The target was an HPr family phosphocarrier protein from an uncultured Blautia sp.

Target sequence: MISKHIKFNSVEEITEFVNMMSRQGYNADLSRGSFIVDAKSILGVIALGLGQIIRMDIYLDKQATAYDVEQTFTKYYA

Starting antibody Fv, with VH and VL each numbered sequentially: VH: QVQLQQPGAELVKPGASVKMSCKASGYTFTDYWITWVKQRPGQGLEWIGDIDPETGETNYNEKFKSKATLTVDTSSSTAYMQLRSLTSEDSAVYYCARLGDPGGMPIHAFGYWGQGTSVTVSS VL: DIVLTQSPVSLAVSLGQRATISCRASESFSISSRYLLYWYQQKPGQAPKLLIYRASNLASGIPARFSGSGSRTDFTLTIHPVEADDVATYYCQQNSLLTVTFGGGTKLEIK

A model of the two together, with the target as the first chain:
């Protein structure tokens, strides 16, 4: 499991993120306190809100490494 | 060692307010959200809400939005919950707990709990 | 809100035998193909203690005789073998879909 803090400043960034996350073989959770959503759910991620610090937890599959995650998602890091 | 210290008991009158504390020690207070849980005698657990000590942001159970207010004082590493307009339905034990785990416990679990504050609303 | 219904409300089990406690959700709540379902033990006069996280993982310091399983709407806590120290009330909890809810509890006694 890899954990990072991220932030979205627009719905367009959320859409881009969810689209990219949905292409991955691995899964991830996004959370803000006790509120937790599937990182592959556009409606869920929108519900967490814009401009908020969000925790991203990634559960790697057999094919992906920490380096792969870094290369894909670093643009969203907060 | 992570500790959350709560006062043991509060006796209050109907219609009044009570503010109870949850003093954190053994970790960096602003790194973890604090959650609050209600337990009436012989009944189950109800989630009240949580607060980010870093920003003061809150999430509330809709049932408790008009009843509870969560705050923090970072200078004393203390979270507070105020209950207003008390009735007999508010007589319960109230727990604070830390969201997450600094020792390999999973994120979103309530791994560290205070001992609870027993609130008794006497009519 | 997701309602968690525990069964039985109470059970009595002989020392060394298996206790099985059920938690049923009113709807499926998977997050990232996982279930954010937790089990807690609470002894009288004490705070709840985390046993199981994410349906099937033991929390730190919890004996291997505790195990969790299940998927979708049906989840189980198993205690085998049951020891005298296991007399307590057990609660399931979920925190997904922007909600946090607990089951009603199951009281375990030694017969």
């Amino acid at each position: 499991m890899i954990s990072k803090h991220i932030k979205f400043n627009s719905v367009e960034e959320i859409t881009e993120f969810v689209n990219m996350m949905s292409r991955q073989g691995y899964n991830a959770d996004l959370s803000r306190g006790s509120f937790i959503v599937d990182a592959k759910s556009i409606l869920g991620v929108i519900a967490l809100g814009l401009g908020q610090i969000i925790r991203m937890d990634i559960y790697l599959d057999k094919q992906a490494t920490a380096y792969d995650v870094e290369q894909t998602f670093t643009k969203y890091y907060a | 060692q992570v500790q959350l210290q709560q006062p043991g008991a509060e006796l209050v009158k109907p219609g009044a307010s009570v503010k109870m504390s949850c003093k954190a020690s053994g970790y960096t207070f602003t790194d973890y959200w604090i959650t609050w849980v209600k337990q009436r005698p012989g009944q189950g657990l109800e989630w009240i809400g949580d607060i980010d000590p870093e920003t003061g942001e809150t999430n509330y159970n809709e049932k408790f939005k008009s009843k509870a207010t969560l705050t923090v004082d970072t200078s004393s590493s203390t979270a507070y919950m105020q209950l207003r307009s008390l009735t007999s339905e508010d007589s319960a034990v109230y727990y604070c707990a830390r969201l997450g785990d600094p020792g390999g416990m999973p994120i979103h679990a309530f791994g560290y709990w205070g001992q609870g504050t027993s609130v008794t609303v006497s009519s | 809100d997701i309602v968690l219904t525990q069964s039985p409300v109470s059970l009595a089990v002989s020392l060394g035998q298996r206790a099985t406690i059920s938690c049923r959700a009113s709807e499926s709540f998977s997050i990232s193909s996982r279930y954010l379902l937790y089990w807690y033990q609470q002894k009288p006069g004490q705070a709840p203690k985390l046993l199981i996280y994410r349906a099937s993982n033991l929390a730190s310091g919890i004996p291997a005789r505790f195990s969790g399983s299940g998927s979708r709407t049906d989840f189980t806590l198993t205690i085998h073998p049951v020891e005298a120290d296991d007399v307590a009330t057990y609660y399931c909890q979920q925190n997904s879909l922007l909600t946090v809810t607990f089951g009603g509890g199951t009281k375990l006694e030694i017969k």

All structures and binding outcomes described here were computed predictions, and none was measured.

The first variant carried VH F110Y, in CDR-H3, where the phenylalanine only grazed target S34. With this substitution, predicted affinity for the target increased. The tyrosine formed a hydrogen bond to S34, and VL L98 gained a contact with target A47. The added hydroxyl probably gave the serine a polar partner while preserving the aromatic ring. F110Y was carried forward.

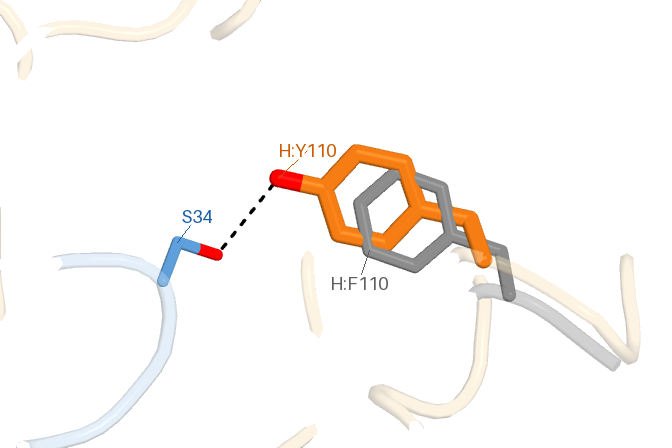
VH F110Y beside target S34, with the old side chain in gray, the new one in orange and target residues in blue. Only one of the repeated predictions is pictured each time, with dashes for its possible hydrogen bonds; the text counts only contacts that most of the models share.

VH N59W replaced a CDR-H2 asparagine that hydrogen-bonded to both the backbone and side chain of target R32 and lay against target F35. Modelled affinity after the substitution was reduced relative to the best design so far. The tryptophan touched both residues but made neither hydrogen bond. VL N95 gained a bond to the target S34 backbone, while VH W47, VL I31 and VL S32 each lost a contact. A large ring was apparently a poor exchange for a small amide's polar interactions, and N59 was kept.

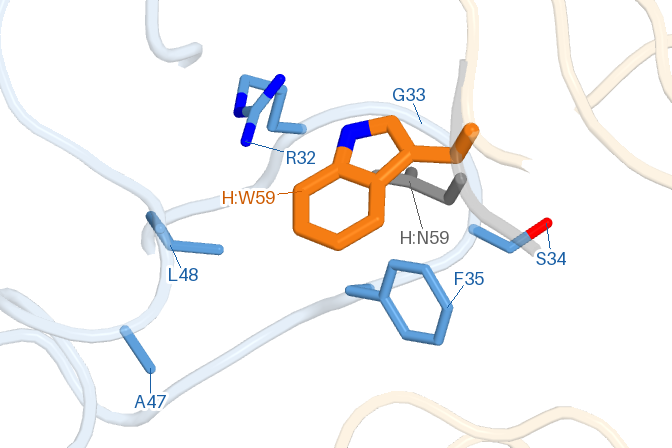
VH N59W with target R32, G33, S34, F35, A47 and L48.

VH L99M changed a CDR-H3 leucine that rested on target G33. Under this substitution, the interface was predicted to become stronger. The methionine lay against target S34 instead, VH T35 gained a hydrogen bond to that serine, and VH P102 came into contact with target M1. An unbranched, flexible side chain may have let the target loop settle more closely into the site. L99M joined F110Y in the best design so far.

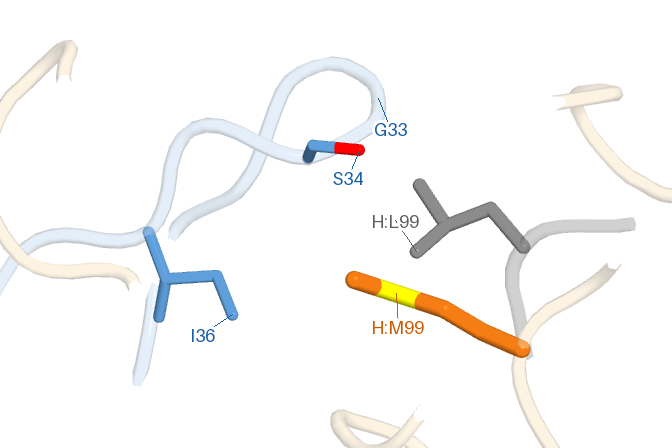
VH L99M with target G33, S34 and I36.

VL I31P altered CDR-L1, where the isoleucine packed against V37 and D38 in a target strand. In a word, the prediction was worse. The proline merely brushed target S41, and the binding pose shifted. VL R54 gained a salt bridge to target D29 and a hydrogen bond to target Y59, but VH I107 lost its contacts with target M1 and D57. Although VH P106 replaced VH P102 against M1, the shorter, backbone-restricting proline probably left the antibody less well seated. I31 was retained.

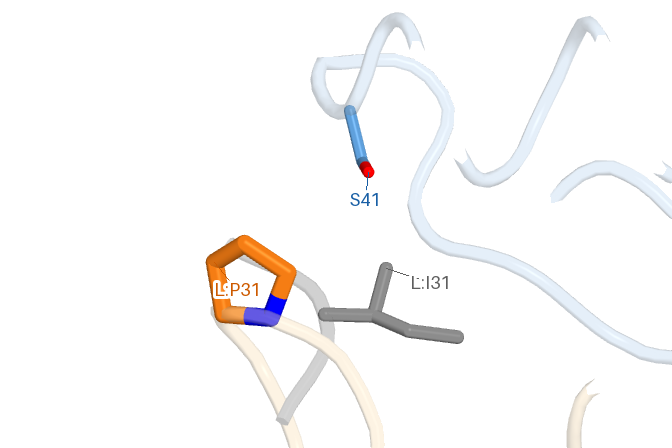
VL I31P near target S41, with the old binder superimposed on the new pose.

VH Y110G removed the side chain that hydrogen-bonded to target S34. The computed binding call was a loss. Glycine made no consistent contact with the target, the bond from VH T35 to S34 disappeared, and VH P102 and I107 both left target M1. New contacts from VH M99 and H108 to target G33 and from VH P106 to M1 did not compensate. Together with F110Y, this suggested that the hydroxyl mattered, with the ring holding it in place. Y110 stayed.

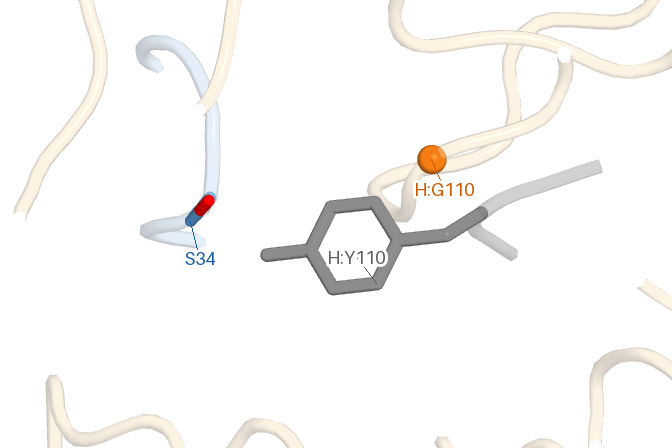
VH Y110G beside target S34.

VH N59P returned to the asparagine that bonded to target R32 and touched target F35. With proline there, affinity was expected to decrease. The F35 contact survived, but the R32 hydrogen bonds were lost, as were the links from VH T35 to target S34 and from VH P102 to target M1. Proline and tryptophan differ greatly in size, yet both gave up the same bonds to R32, which pointed to the amide as the useful feature. The substitution was not kept.

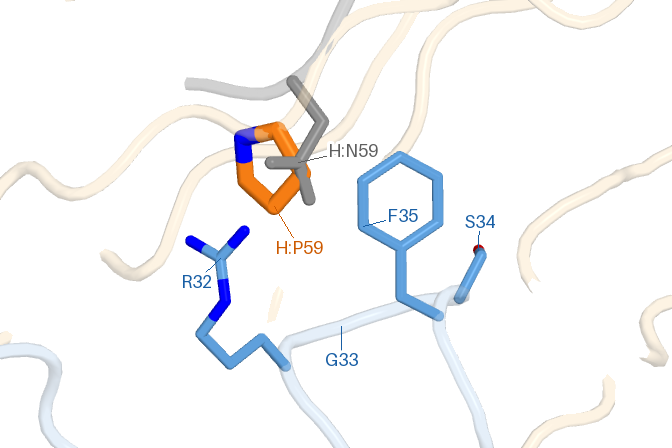
VH N59P with target R32, G33, S34 and F35.

VH I107K changed a CDR-H3 isoleucine that sat against target M1 and D57. Predicted affinity after this substitution was lower. The lysine lost both contacts and lay along target R55, bringing two positive charges together, while VH T35 and P102 lost their contacts with target S34 and M1. Although the nearby aspartate might have seemed a natural partner for lysine, no salt bridge appeared. Lost nonpolar packing and charge repulsion probably both contributed, and I107 was retained.

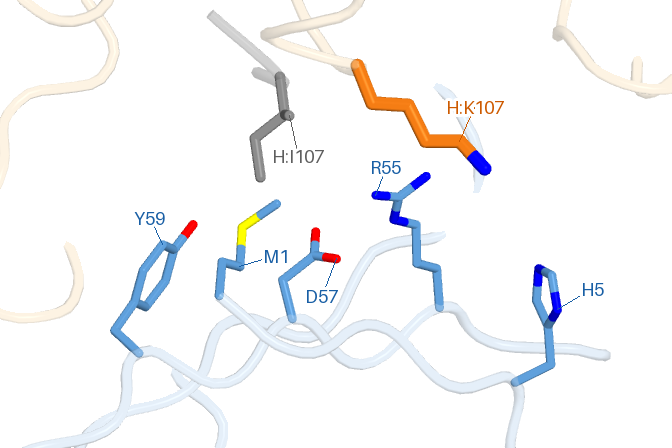
VH I107K with target M1, H5, R55, D57 and Y59.

VL L97I exchanged a CDR-L3 leucine, only lightly in contact with target I36, for its isomer. The modelled interface became weaker. Even so, the isoleucine made a backbone-to-backbone hydrogen bond with I36 and packed against target V37, with no losses elsewhere. The contacts did not explain this result, and L97 was left in place.

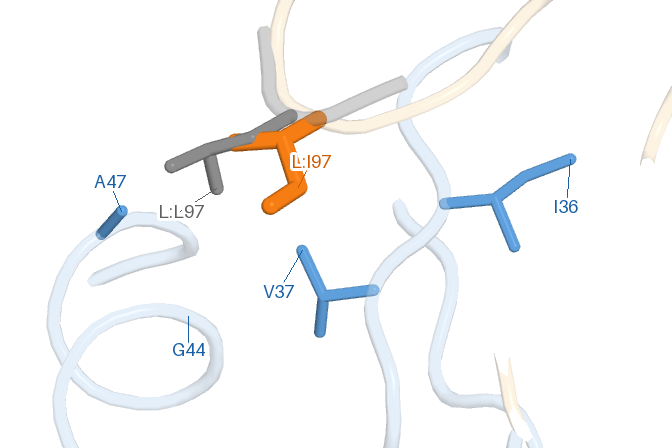
VL L97I with target I36, V37, G44 and A47.

VH E57D shortened a CDR-H2 glutamate that made only a glancing contact with target Q52. Summed up in a word, the computed result was better. The aspartate formed a salt bridge with target R32, and the backbone of neighbouring VH T58 gained a hydrogen bond to the same arginine. Since the charge was unchanged, the benefit probably came from placing the carboxylate one methylene closer to the backbone, where it could meet R32. E57D was carried forward with F110Y and L99M.

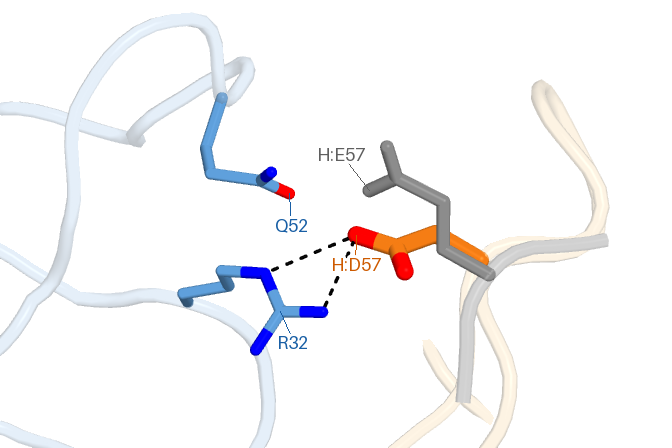
VH E57D with target R32 and Q52.

VH I107P put proline in place of the isoleucine that contacted target M1 and D57. The predicted call for binding was a loss. The proline kept both contacts and added one with target R55. VH M99 also gained target G33, while VH P102 lost M1. The contacts alone did not clearly account for the decline, though the ring may have constrained CDR-H3 or filled the site less well than isoleucine. The substitution was discarded.

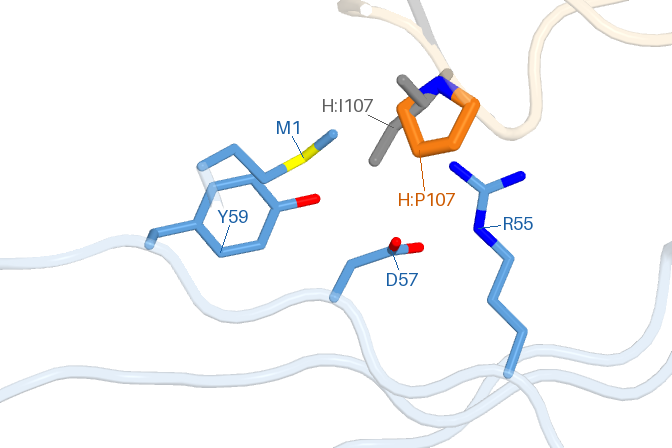
VH I107P with target M1, R55, D57 and Y59.

VH G104T added a side chain at a CDR-H3 position with no persistent target contact. In this variant, affinity was predicted to fall. The threonine did not engage the target either, and VH P102 lost its contact with target M1. The effect was presumably indirect: glycine allows backbone angles that a beta-branched residue disfavors, and the loop may have relied on that freedom. G104 was kept.

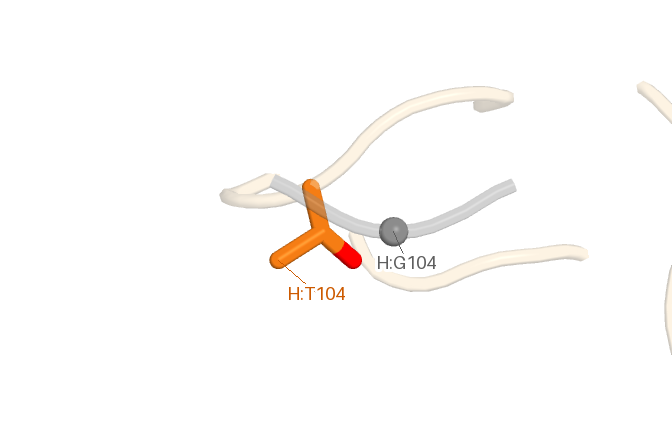
VH G104T, with no target residue close enough to be drawn.

VL L98K placed a charge in CDR-L3, where the leucine packed against target F35 and against A47 in a target helix. Computed affinity afterwards was reduced. The lysine only skimmed F35 and no longer reached A47. VH T35 lost its bond to target S34, and VH P102 and I107 gave up target M1, which VH P106 touched instead. This nonpolar patch probably suited leucine and offered nothing to offset the cost of burying a charge. L98 remained.

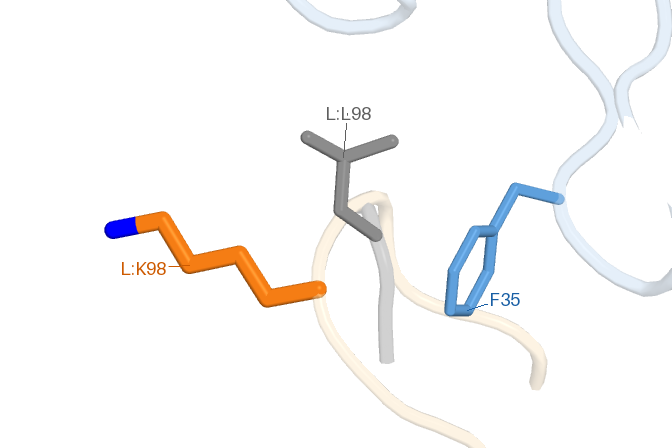
VL L98K near target F35, with the old binder superimposed on the new pose.

VH I107G removed the side chain that lay against target M1 and D57. Under this substitution, the interface was predicted to become far weaker. The glycine retained only a faint contact with target R55, and VH T35 and P102 lost their contacts with target S34 and M1. VL S32 also traded its side-chain hydrogen bond to target D38 for bonds to target A28 and D29. Lysine, proline and glycine had all fallen short of isoleucine, suggesting that the site favored a substantial nonpolar side chain and suffered most when left empty. I107 stayed.

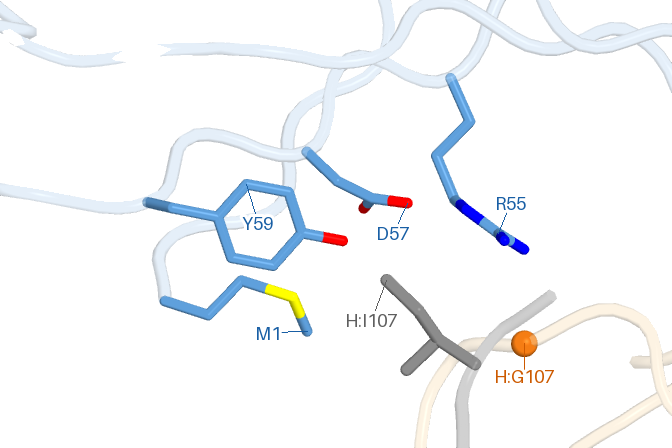
VH I107G with target M1, R55, D57 and Y59.

VH D52Y replaced a CDR-H2 aspartate that had no stable contact with the target. In a word, the predicted effect was neutral. The tyrosine reached target I53 and VH D50 gained packing against target G33 and S34, but VH T35 lost its hydrogen bond to S34. These changes may have roughly cancelled, and the best design so far kept D52.

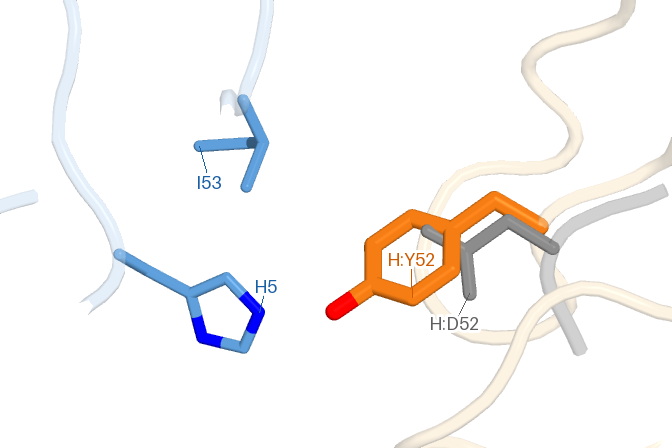
VH D52Y with target H5 and I53.

VH D57L replaced the aspartate that formed a salt bridge with target R32. The modelled binding call was a loss. The leucine only grazed target Q52, as the original glutamate had, and the bond from the VH T58 backbone to R32 disappeared along with the salt bridge. Leucine resembles aspartate in shape but lacks its charge, whereas glutamate has the charge on a longer side chain, so both charge and length appeared to matter. VH D57 was retained.

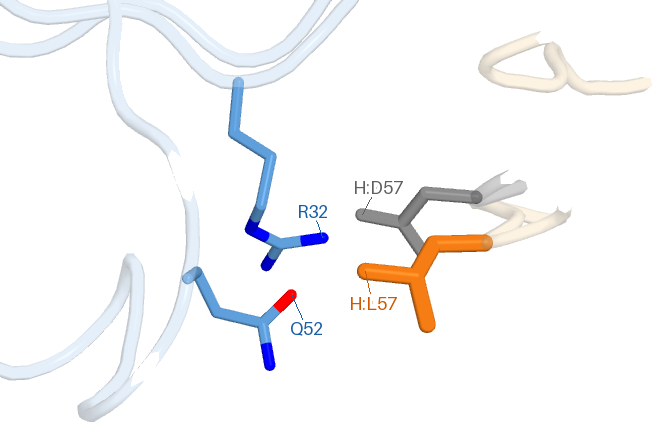
VH D57L with target R32 and Q52.

The best design overall carried VH E57D/L99M/F110Y and an unchanged VL. It was predicted to bind far better than the starting antibody, although its modelled interface was only moderately confident.

Final sequence: VH: QVQLQQPGAELVKPGASVKMSCKASGYTFTDYWITWVKQRPGQGLEWIGDIDPETGDTNYNEKFKSKATLTVDTSSSTAYMQLRSLTSEDSAVYYCARMGDPGGMPIHAYGYWGQGTSVTVSS VL: DIVLTQSPVSLAVSLGQRATISCRASESFSISSRYLLYWYQQKPGQAPKLLIYRASNLASGIPARFSGSGSRTDFTLTIHPVEADDVATYYCQQNSLLTVTFGGGTKLEIK

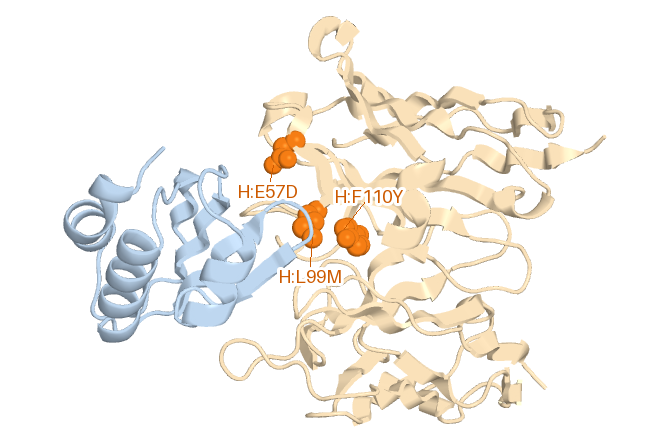
The final complex, with the target in pale blue, the binder in pale orange and the side chains that differ from the start as orange spheres.

The predictions favored a binder that surrounded the target's R32 to F35 segment with well-placed polar groups. Target R32 was best served by a short acid at VH 57 and an amide at VH 59. Target S34 was best served by tyrosine at VH 110 and flexible methionine at VH 99, alongside hydrogen bonds from VH T35 and D50. VH W33 and W47 supplied aromatic packing along this segment, though they were never varied.

Around that core, the models preferred aliphatic side chains: isoleucine at VH 107 against target M1 and D57, leucine at VL 98 against target F35 and A47, and isoleucine at VL 31 against target V37 and D38. They also preferred glycine at VH 104 and leucine at VL 97, despite little direct contact. The predictions disfavored lysine at VH 107 or VL 98, proline at VH 59, VH 107 or VL 31, and nonpolar replacements for the partners of R32. They also argued against glycine at VH 110 and, most strongly, at VH 107.